User: The target is Rof, a transcriptional antiterminator from Gammaproteobacteria: MTSDYTPISCELYSEYELAIMRGRTLKVRWKDRYGMDRVETLRPTDLRTRRHAEFMIARNQLGQRRVLRLDRIVETQERGEA

The starting design is a 73-residue minibinder: MSLVEVGRQRVEAYLRKSSPEDKLREGEGVIVFLYRLRVKADRQGSEEAVEELDELRRLVRRKVIEALAELAQ

The predicted pose of the binder on its target:
């Protein structure tokens, strides 16, 4: 049952929920499952919990689905909406 | 009272707000409250409670989005 996931702060979680509610696009920097830095412009659509970890569900500019663990997101910047 | 029952009571109070302004103003706080309950439920090992609290949070998110659309008219 051991999980290396650490819940993010309530303030950060709220920020992501607001982005979903307002249809915002975020420039997201995160560590993938191999520990590599990734940067992509994403429109978050949902936040999900599974097996003690939390995930952002998002789509990139090509419409491809991304699933990111919340505690592996390093930085986000709100972009203007189209 | 279980974590889920606490969450449901809070959501029911939220849904009784009649104006979209109130729903928008209070919705973030309800979502944060439900998130804190979900974190606690997860630490207690109750996946059923986690799922139910996440469903409540998504309901509140939907109501906030509806309120935003109504106010944008």
């Amino acid at each position: 049952m051991t999980s290396d996931y650490t819940p993010i702060s309530c303030e950060l979680y709220s920020e992501y929920e607001l982005a979903i509610m307002r249809g915002r696009t975020l420039k997201v920097r995160w560590k993938d499952r191999y520990g590599m830095d990734r940067v992509e412009t994403l429109r978050p659509t949902d936040l999900r919990t599974r097996r003690h970890a939390e995930f952002m569900i998002a789509r990139n500019q090509l419409g491809q689905r991304r699933v990111l663990r919340l505690d592996r997101i390093v930085e986000t910047q709100e972009r203007g909406e189209a | 009272m279980s974590l889920v029952e606490v969450g449901r009571q809070r959501v029911e109070a939220y849904l009784r707000k009649s104006s979209p302004e109130d729903k928008l103003r209070e919705g973030e706080g309800v979502i944060v409250f439900l998130y804190r309950l979900r974190v606690k439920a997860d630490r207690q090992g109750s996946e059923e409670a986690v799922e139910e609290l996440d469903e409540l949070r998504r309901l509140v998110r939907r109501k906030v989005i509806e309120a935003l659309a109504e106010l944008a008219q």

Where do they meet?

Advisor: The binder's second and third helices cover Rof's helical residues Cys10, Tyr13, Glu17 and Met21, plus strand and loop residues from Asp46 to Glu54. All structures and binding effects here are predictions, not measurements.

User: The first trial is Arg57Met+Arg61Asn. Both binder arginines form salt bridges with target Glu17. Arg57 also hydrogen-bonds to Rof's Tyr13 and Leu47 backbone, while Arg61 pairs with its Asp46. Do these swaps reduce binding?

Advisor: Yes, predicted binding drops sharply, and no reliable pose emerges. Losing two positive charges beside an acidic patch is the likely cause, though their shares cannot be separated.

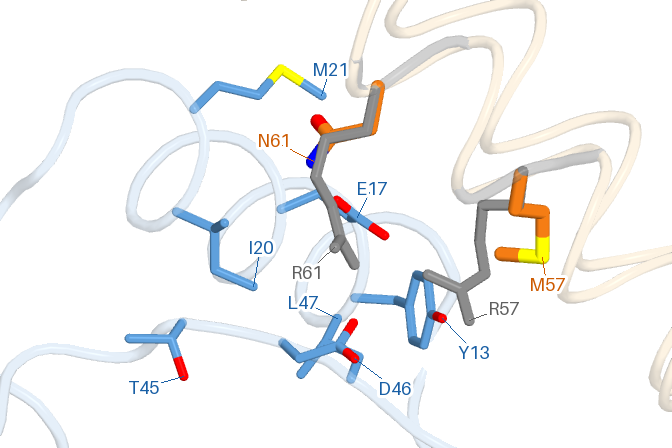
Arg57Met+Arg61Asn overlaid near target Tyr13, Glu17 and Asp46, with old side chains gray, new ones orange and target residues blue. Dashes in these pictures mark polar contacts in a single prediction; the description keeps to bonds found in a majority of the models.

User: Binder Arg38 hydrogen-bonds to target Thr49 and pairs with target Glu54. Does Arg38Met reduce affinity?

Advisor: No, it raises predicted affinity and enters the parent sequence, the best design so far. Met38 rests against target Thr49, and binder Asp42 gains a hydrogen bond to Rof's His52 backbone. Nonpolar packing may suit this spot better than a charge that must shed water.

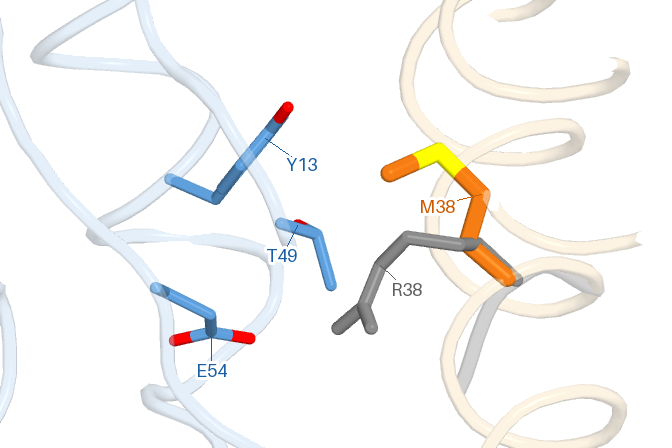
Arg38Met beside target Tyr13, Thr49 and Glu54.

User: Binder Asp54 now forms a salt bridge with target Arg48. What happens to affinity with Asp54Glu?

Advisor: Computed affinity rises, so the swap is kept. The glutamate lies against target Arg48 and hydrogen-bonds to Rof's Thr49 backbone, probably helped by its extra reach. Binder Arg58 gains a salt bridge to target Asp46, while binder Met38 loses its packing against target Thr49.

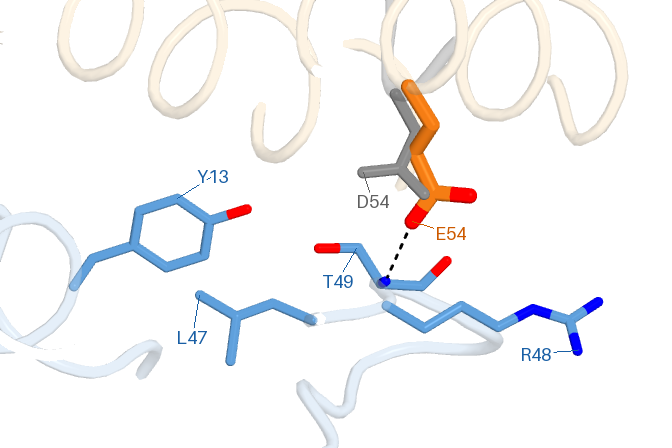
Asp54Glu beside target Arg48 and Thr49.

User: Tyr35Arg+Glu54Arg replaces that glutamate and binder Tyr35, which hydrogen-bonds to Rof's Ile8 backbone and touches its Cys10, Tyr13 and Glu54. Is the effect enhancing, neutral or detrimental?

Advisor: Enhancing, by prediction, and both swaps join the parent sequence. Arg35 keeps the backbone bond and pairs with target Glu54. Arg54 pairs with target Asp46, despite Rof's positive Arg48 nearby. The pose shifts, and binder Glu28 and Arg36 lose contacts with target Ser14 and Cys10, respectively. The new salt bridges plausibly outweigh those losses, but this trial isolates neither swap.

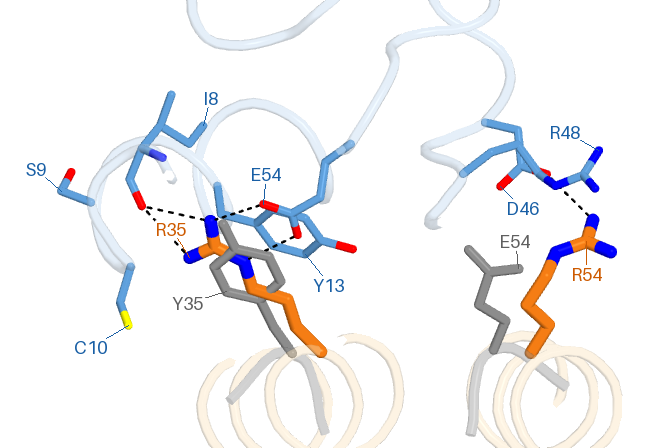
Tyr35Arg+Glu54Arg with target Ile8, Tyr13, Asp46, Arg48 and Glu54.

User: Binder Arg54 sits by target Asp46 and Arg48. After Arg54Asp, does the binder attach better?

Advisor: No, it is predicted to attach less well. Asp54 pairs with target Arg48, and a shifted pose returns binder Glu28 to target Ser14. Reaching Rof's Asp46 with a long side chain seems worth more, and Arg54 stays.

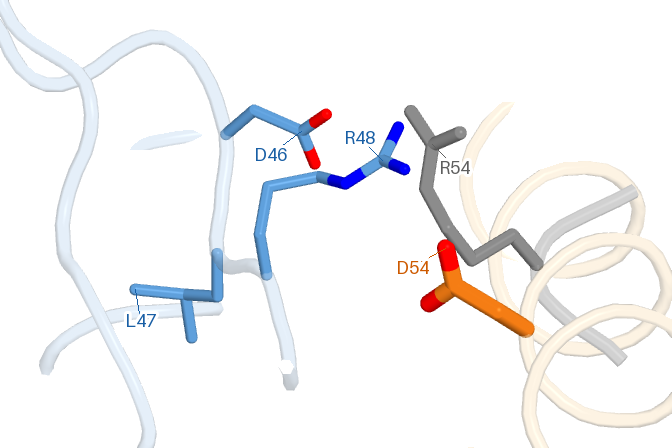
Arg54Asp beside target Asp46, Leu47 and Arg48.

User: Binder Val32 nestles against target Cys10. Following Val32Phe, how does the binder compare with the parent sequence?

Advisor: Its modelled binding is far worse. Phe32 ends up away from that cysteine, only grazing target Asp46. The ring is probably too bulky for valine's place.

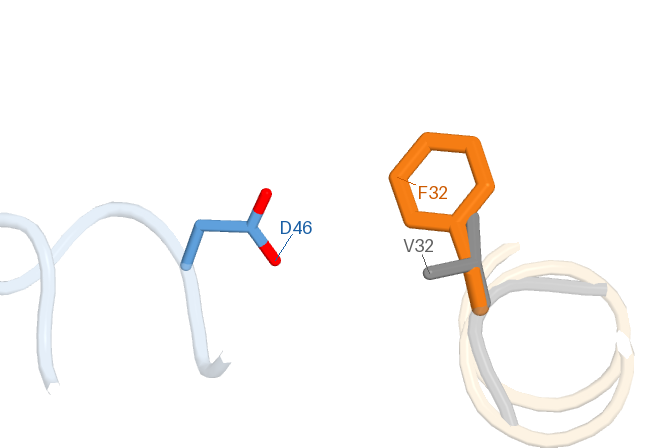
Val32Phe, with the two binders overlaid, near target Asp46.

User: Binder Ile31 touches target Glu17 and Met21. Binder Arg61 also touches that methionine and bridges target Glu17 and Asp46. Does Ile31Met+Arg61Met reduce binding?

Advisor: Yes, the predicted loss is large. In a shifted pose, Met31 keeps isoleucine's partners, and Met61 lies against target Ile20 and Met21. The missing salt bridges are the likelier cause, although the swap at 31 may contribute.

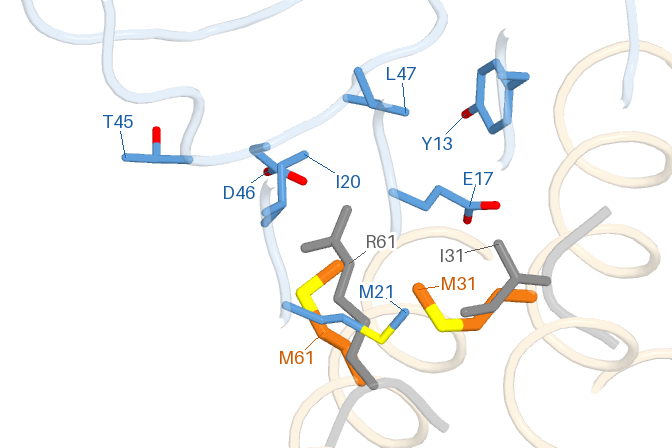
Ile31Met+Arg61Met with target Glu17, Ile20, Met21 and Asp46.

User: Binder Glu28 only brushes target Ser14 and Leu18. Does Glu28Tyr reduce affinity?

Advisor: No, it leaves predicted affinity about as it is. Tyr28 settles against target Leu18 and Met21, and the contacts don't explain why this added packing brings no gain. The parent sequence keeps Glu28.

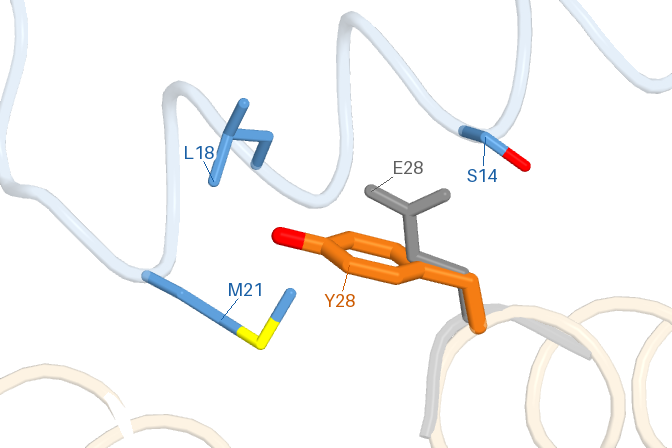
Glu28Tyr beside target Ser14, Leu18 and Met21.

User: Binder Val32 touches target Cys10, while binder Arg57 bonds to Rof's Tyr13, Glu17, Asp46 and Leu47 backbone. What happens to affinity with Val32Arg+Arg57Leu?

Advisor: Computed affinity falls steeply. The binder moves, bringing Arg32 to target Asp46, close to Rof's like-charged Arg48. Leu57 touches target Tyr13 and Glu17, but its side chain cannot form polar bonds. Crowding at 32, lost bonds at 57, or both could be responsible.

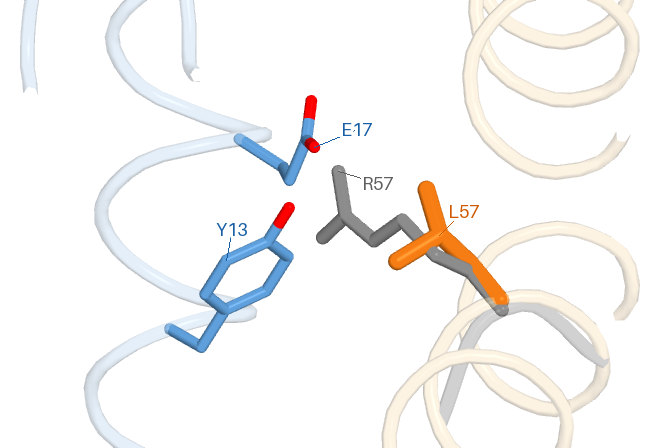
Arg57Leu, with the two binders overlaid, near target Tyr13 and Glu17.

User: Binder Arg35 engages Rof's Ile8 backbone, Tyr13 and Glu54, and binder Ile65 leans on target Met21. How would you classify Arg35Tyr+Ile65Phe?

Advisor: Strongly detrimental in the prediction, with no dependable placement of the binder. Tyrosine gives up a salt bridge, and phenylalanine may crowd the target's methionine, but this trial cannot tell those effects apart.

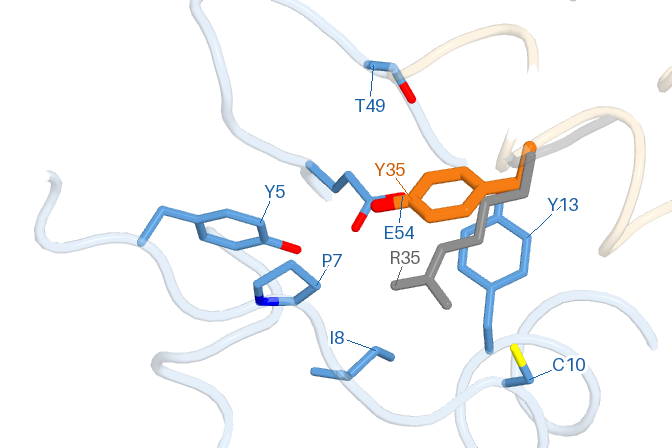
Arg35Tyr overlaid on the earlier pose near target Ile8, Tyr13 and Glu54.

User: Arg54Lys keeps the positive charge that pairs with target Asp46. Does the binder attach better than before?

Advisor: No, it is expected to attach less well. The binder repositions, leaving Lys54 skimming target Ser14 and Glu17, while binder Leu24 and Leu68 meet target Arg51. Charge alone seems insufficient. Arginine's flat guanidinium group may be better at pairing with Rof's Asp46 while lying against its Arg48.

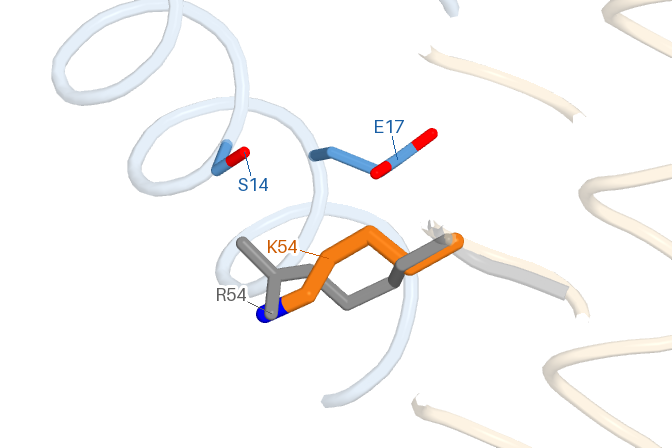
Arg54Lys, with the two binders overlaid, near target Ser14 and Glu17.

User: Binder Arg35 links Rof's Ile8 backbone and Glu54. Following Arg35Lys, how does binding compare with the parent sequence?

Advisor: It is predicted to be much worse, and the pose is too uncertain to read contacts from. Lysine's single amino group probably cannot span both partners as arginine's broader tip does.

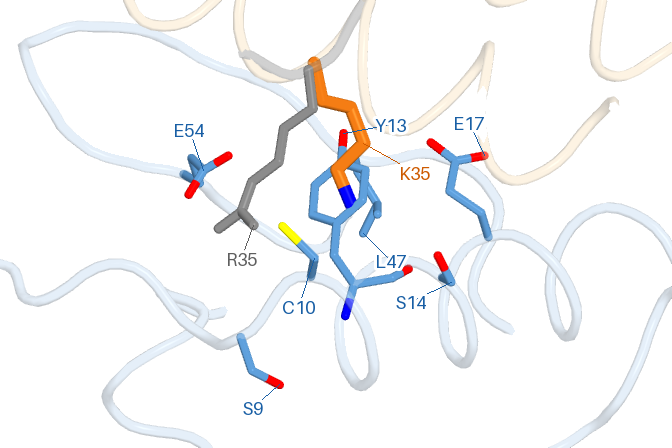
Arg35Lys overlaid on the earlier pose near target Cys10, Tyr13 and Glu54.

User: Arg35Asn offers those same target partners a neutral amide. Does it reduce binding?

Advisor: Yes, computed binding weakens greatly, with no trustworthy arrangement of the complex. Asparagine can donate hydrogen bonds, but it lacks the charge and presumably the reach.

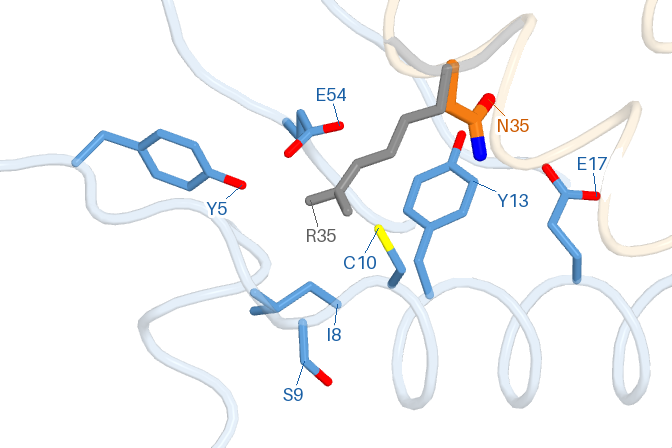
Arg35Asn overlaid on the earlier pose near target Ile8, Tyr13 and Glu54.

User: Binder Arg35 pairs with target Glu54, and binder Arg57 with target Glu17 and Asp46. Does Arg35Lys+Arg57Met reduce affinity?

Advisor: Yes, it greatly reduces predicted affinity. In a rearranged complex, Lys35 takes over target Glu17 and Asp46, while Met57 simply rests against that glutamate. The new pairings apparently cannot replace the arginine network. Arg35Lys is already damaging alone, so methionine's share is unclear.

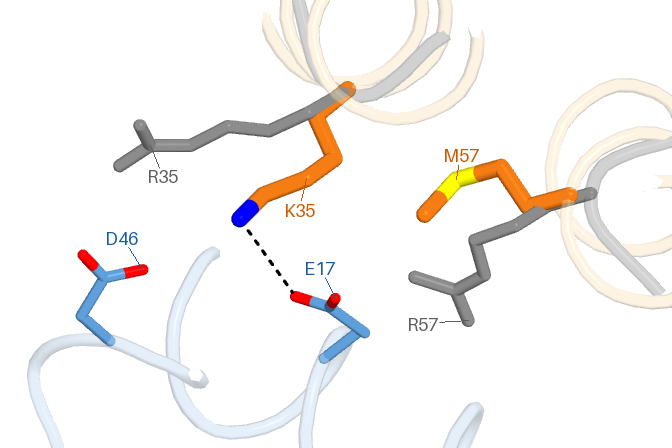
Arg35Lys+Arg57Met, with the two binders overlaid, near target Glu17 and Asp46.

User: Binder Val64 sits against target Met21. What happens to affinity when Val64Trp is introduced?

Advisor: Modelled affinity falls a long way. The pose changes, and Trp64 lands on another patch, including target Tyr5, Thr49 and His52. The indole probably doesn't fit beside Rof's Met21, and packing it elsewhere fails to compensate.

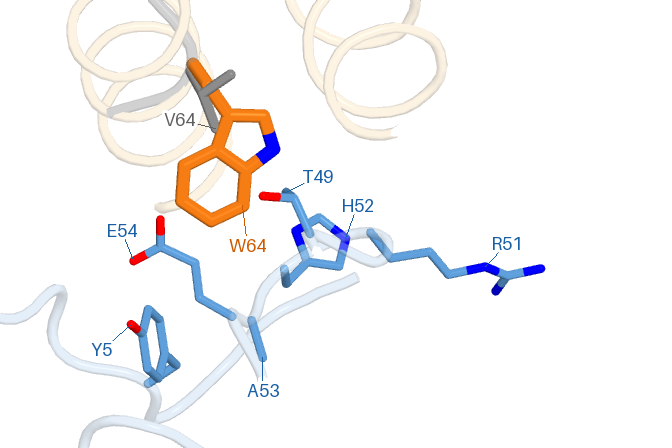
Val64Trp, with the two binders overlaid, near target Tyr5, Thr49 and His52.

User: Arg35Tyr alone restores the binder's starting residue where arginine meets target Ile8, Tyr13 and Glu54. Is that enhancing, neutral or detrimental?

Advisor: It is predicted to be highly detrimental, leaving no well-defined pose. Tyrosine is tolerated in the starting design, so the later interface seems to depend on Arg35 and its salt bridge. A residue's value can change with the swaps around it.

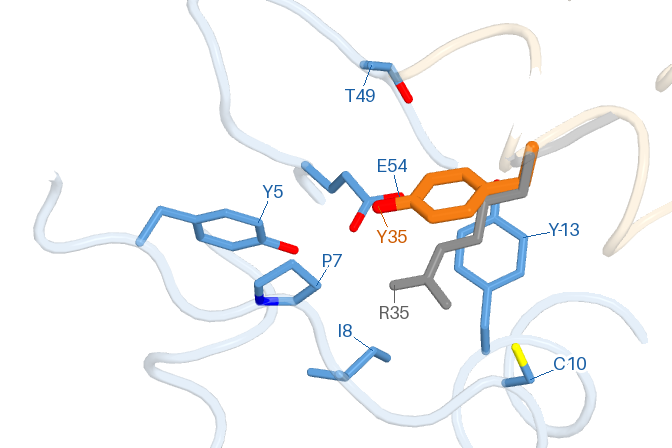
Arg35Tyr overlaid on the earlier pose near target Ile8, Cys10, Tyr13 and Glu54.

User: Which design is best overall?

Advisor: The one carrying Tyr35Arg+Arg38Met+Asp54Arg, which is predicted to bind far better than the start, with a confidently modelled interface: MSLVEVGRQRVEAYLRKSSPEDKLREGEGVIVFLRRLMVKADRQGSEEAVEELRELRRLVRRKVIEALAELAQ

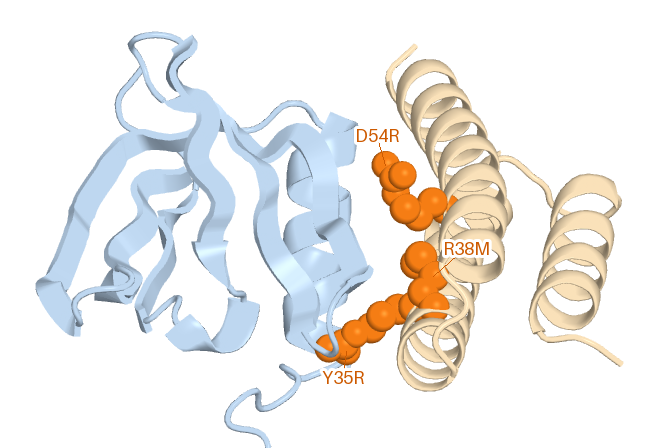
The final complex, with the target pale blue, the binder pale orange and the side chains that differ from the start as orange spheres.

User: What does this target want from a binder?

Advisor: The predictions favor arginines facing Rof's acidic residues. Binder Arg35 joins target Glu54 and the Ile8 backbone, and binder Arg54 reaches target Asp46. Lysine falls short at both. Binder Arg57 and Arg61 each bridge target Glu17 and Asp46 and look worth keeping, though neither is swapped alone.

Around them, the predictions favor moderately sized nonpolar side chains: binder Met38 on target Thr49, binder Val32 on target Cys10, and binder Ile31, Val64 and Ile65 around target Met21. They argue against removing the four arginines or putting large rings at binder positions 32 and 64, even when a displaced binder finds new contacts.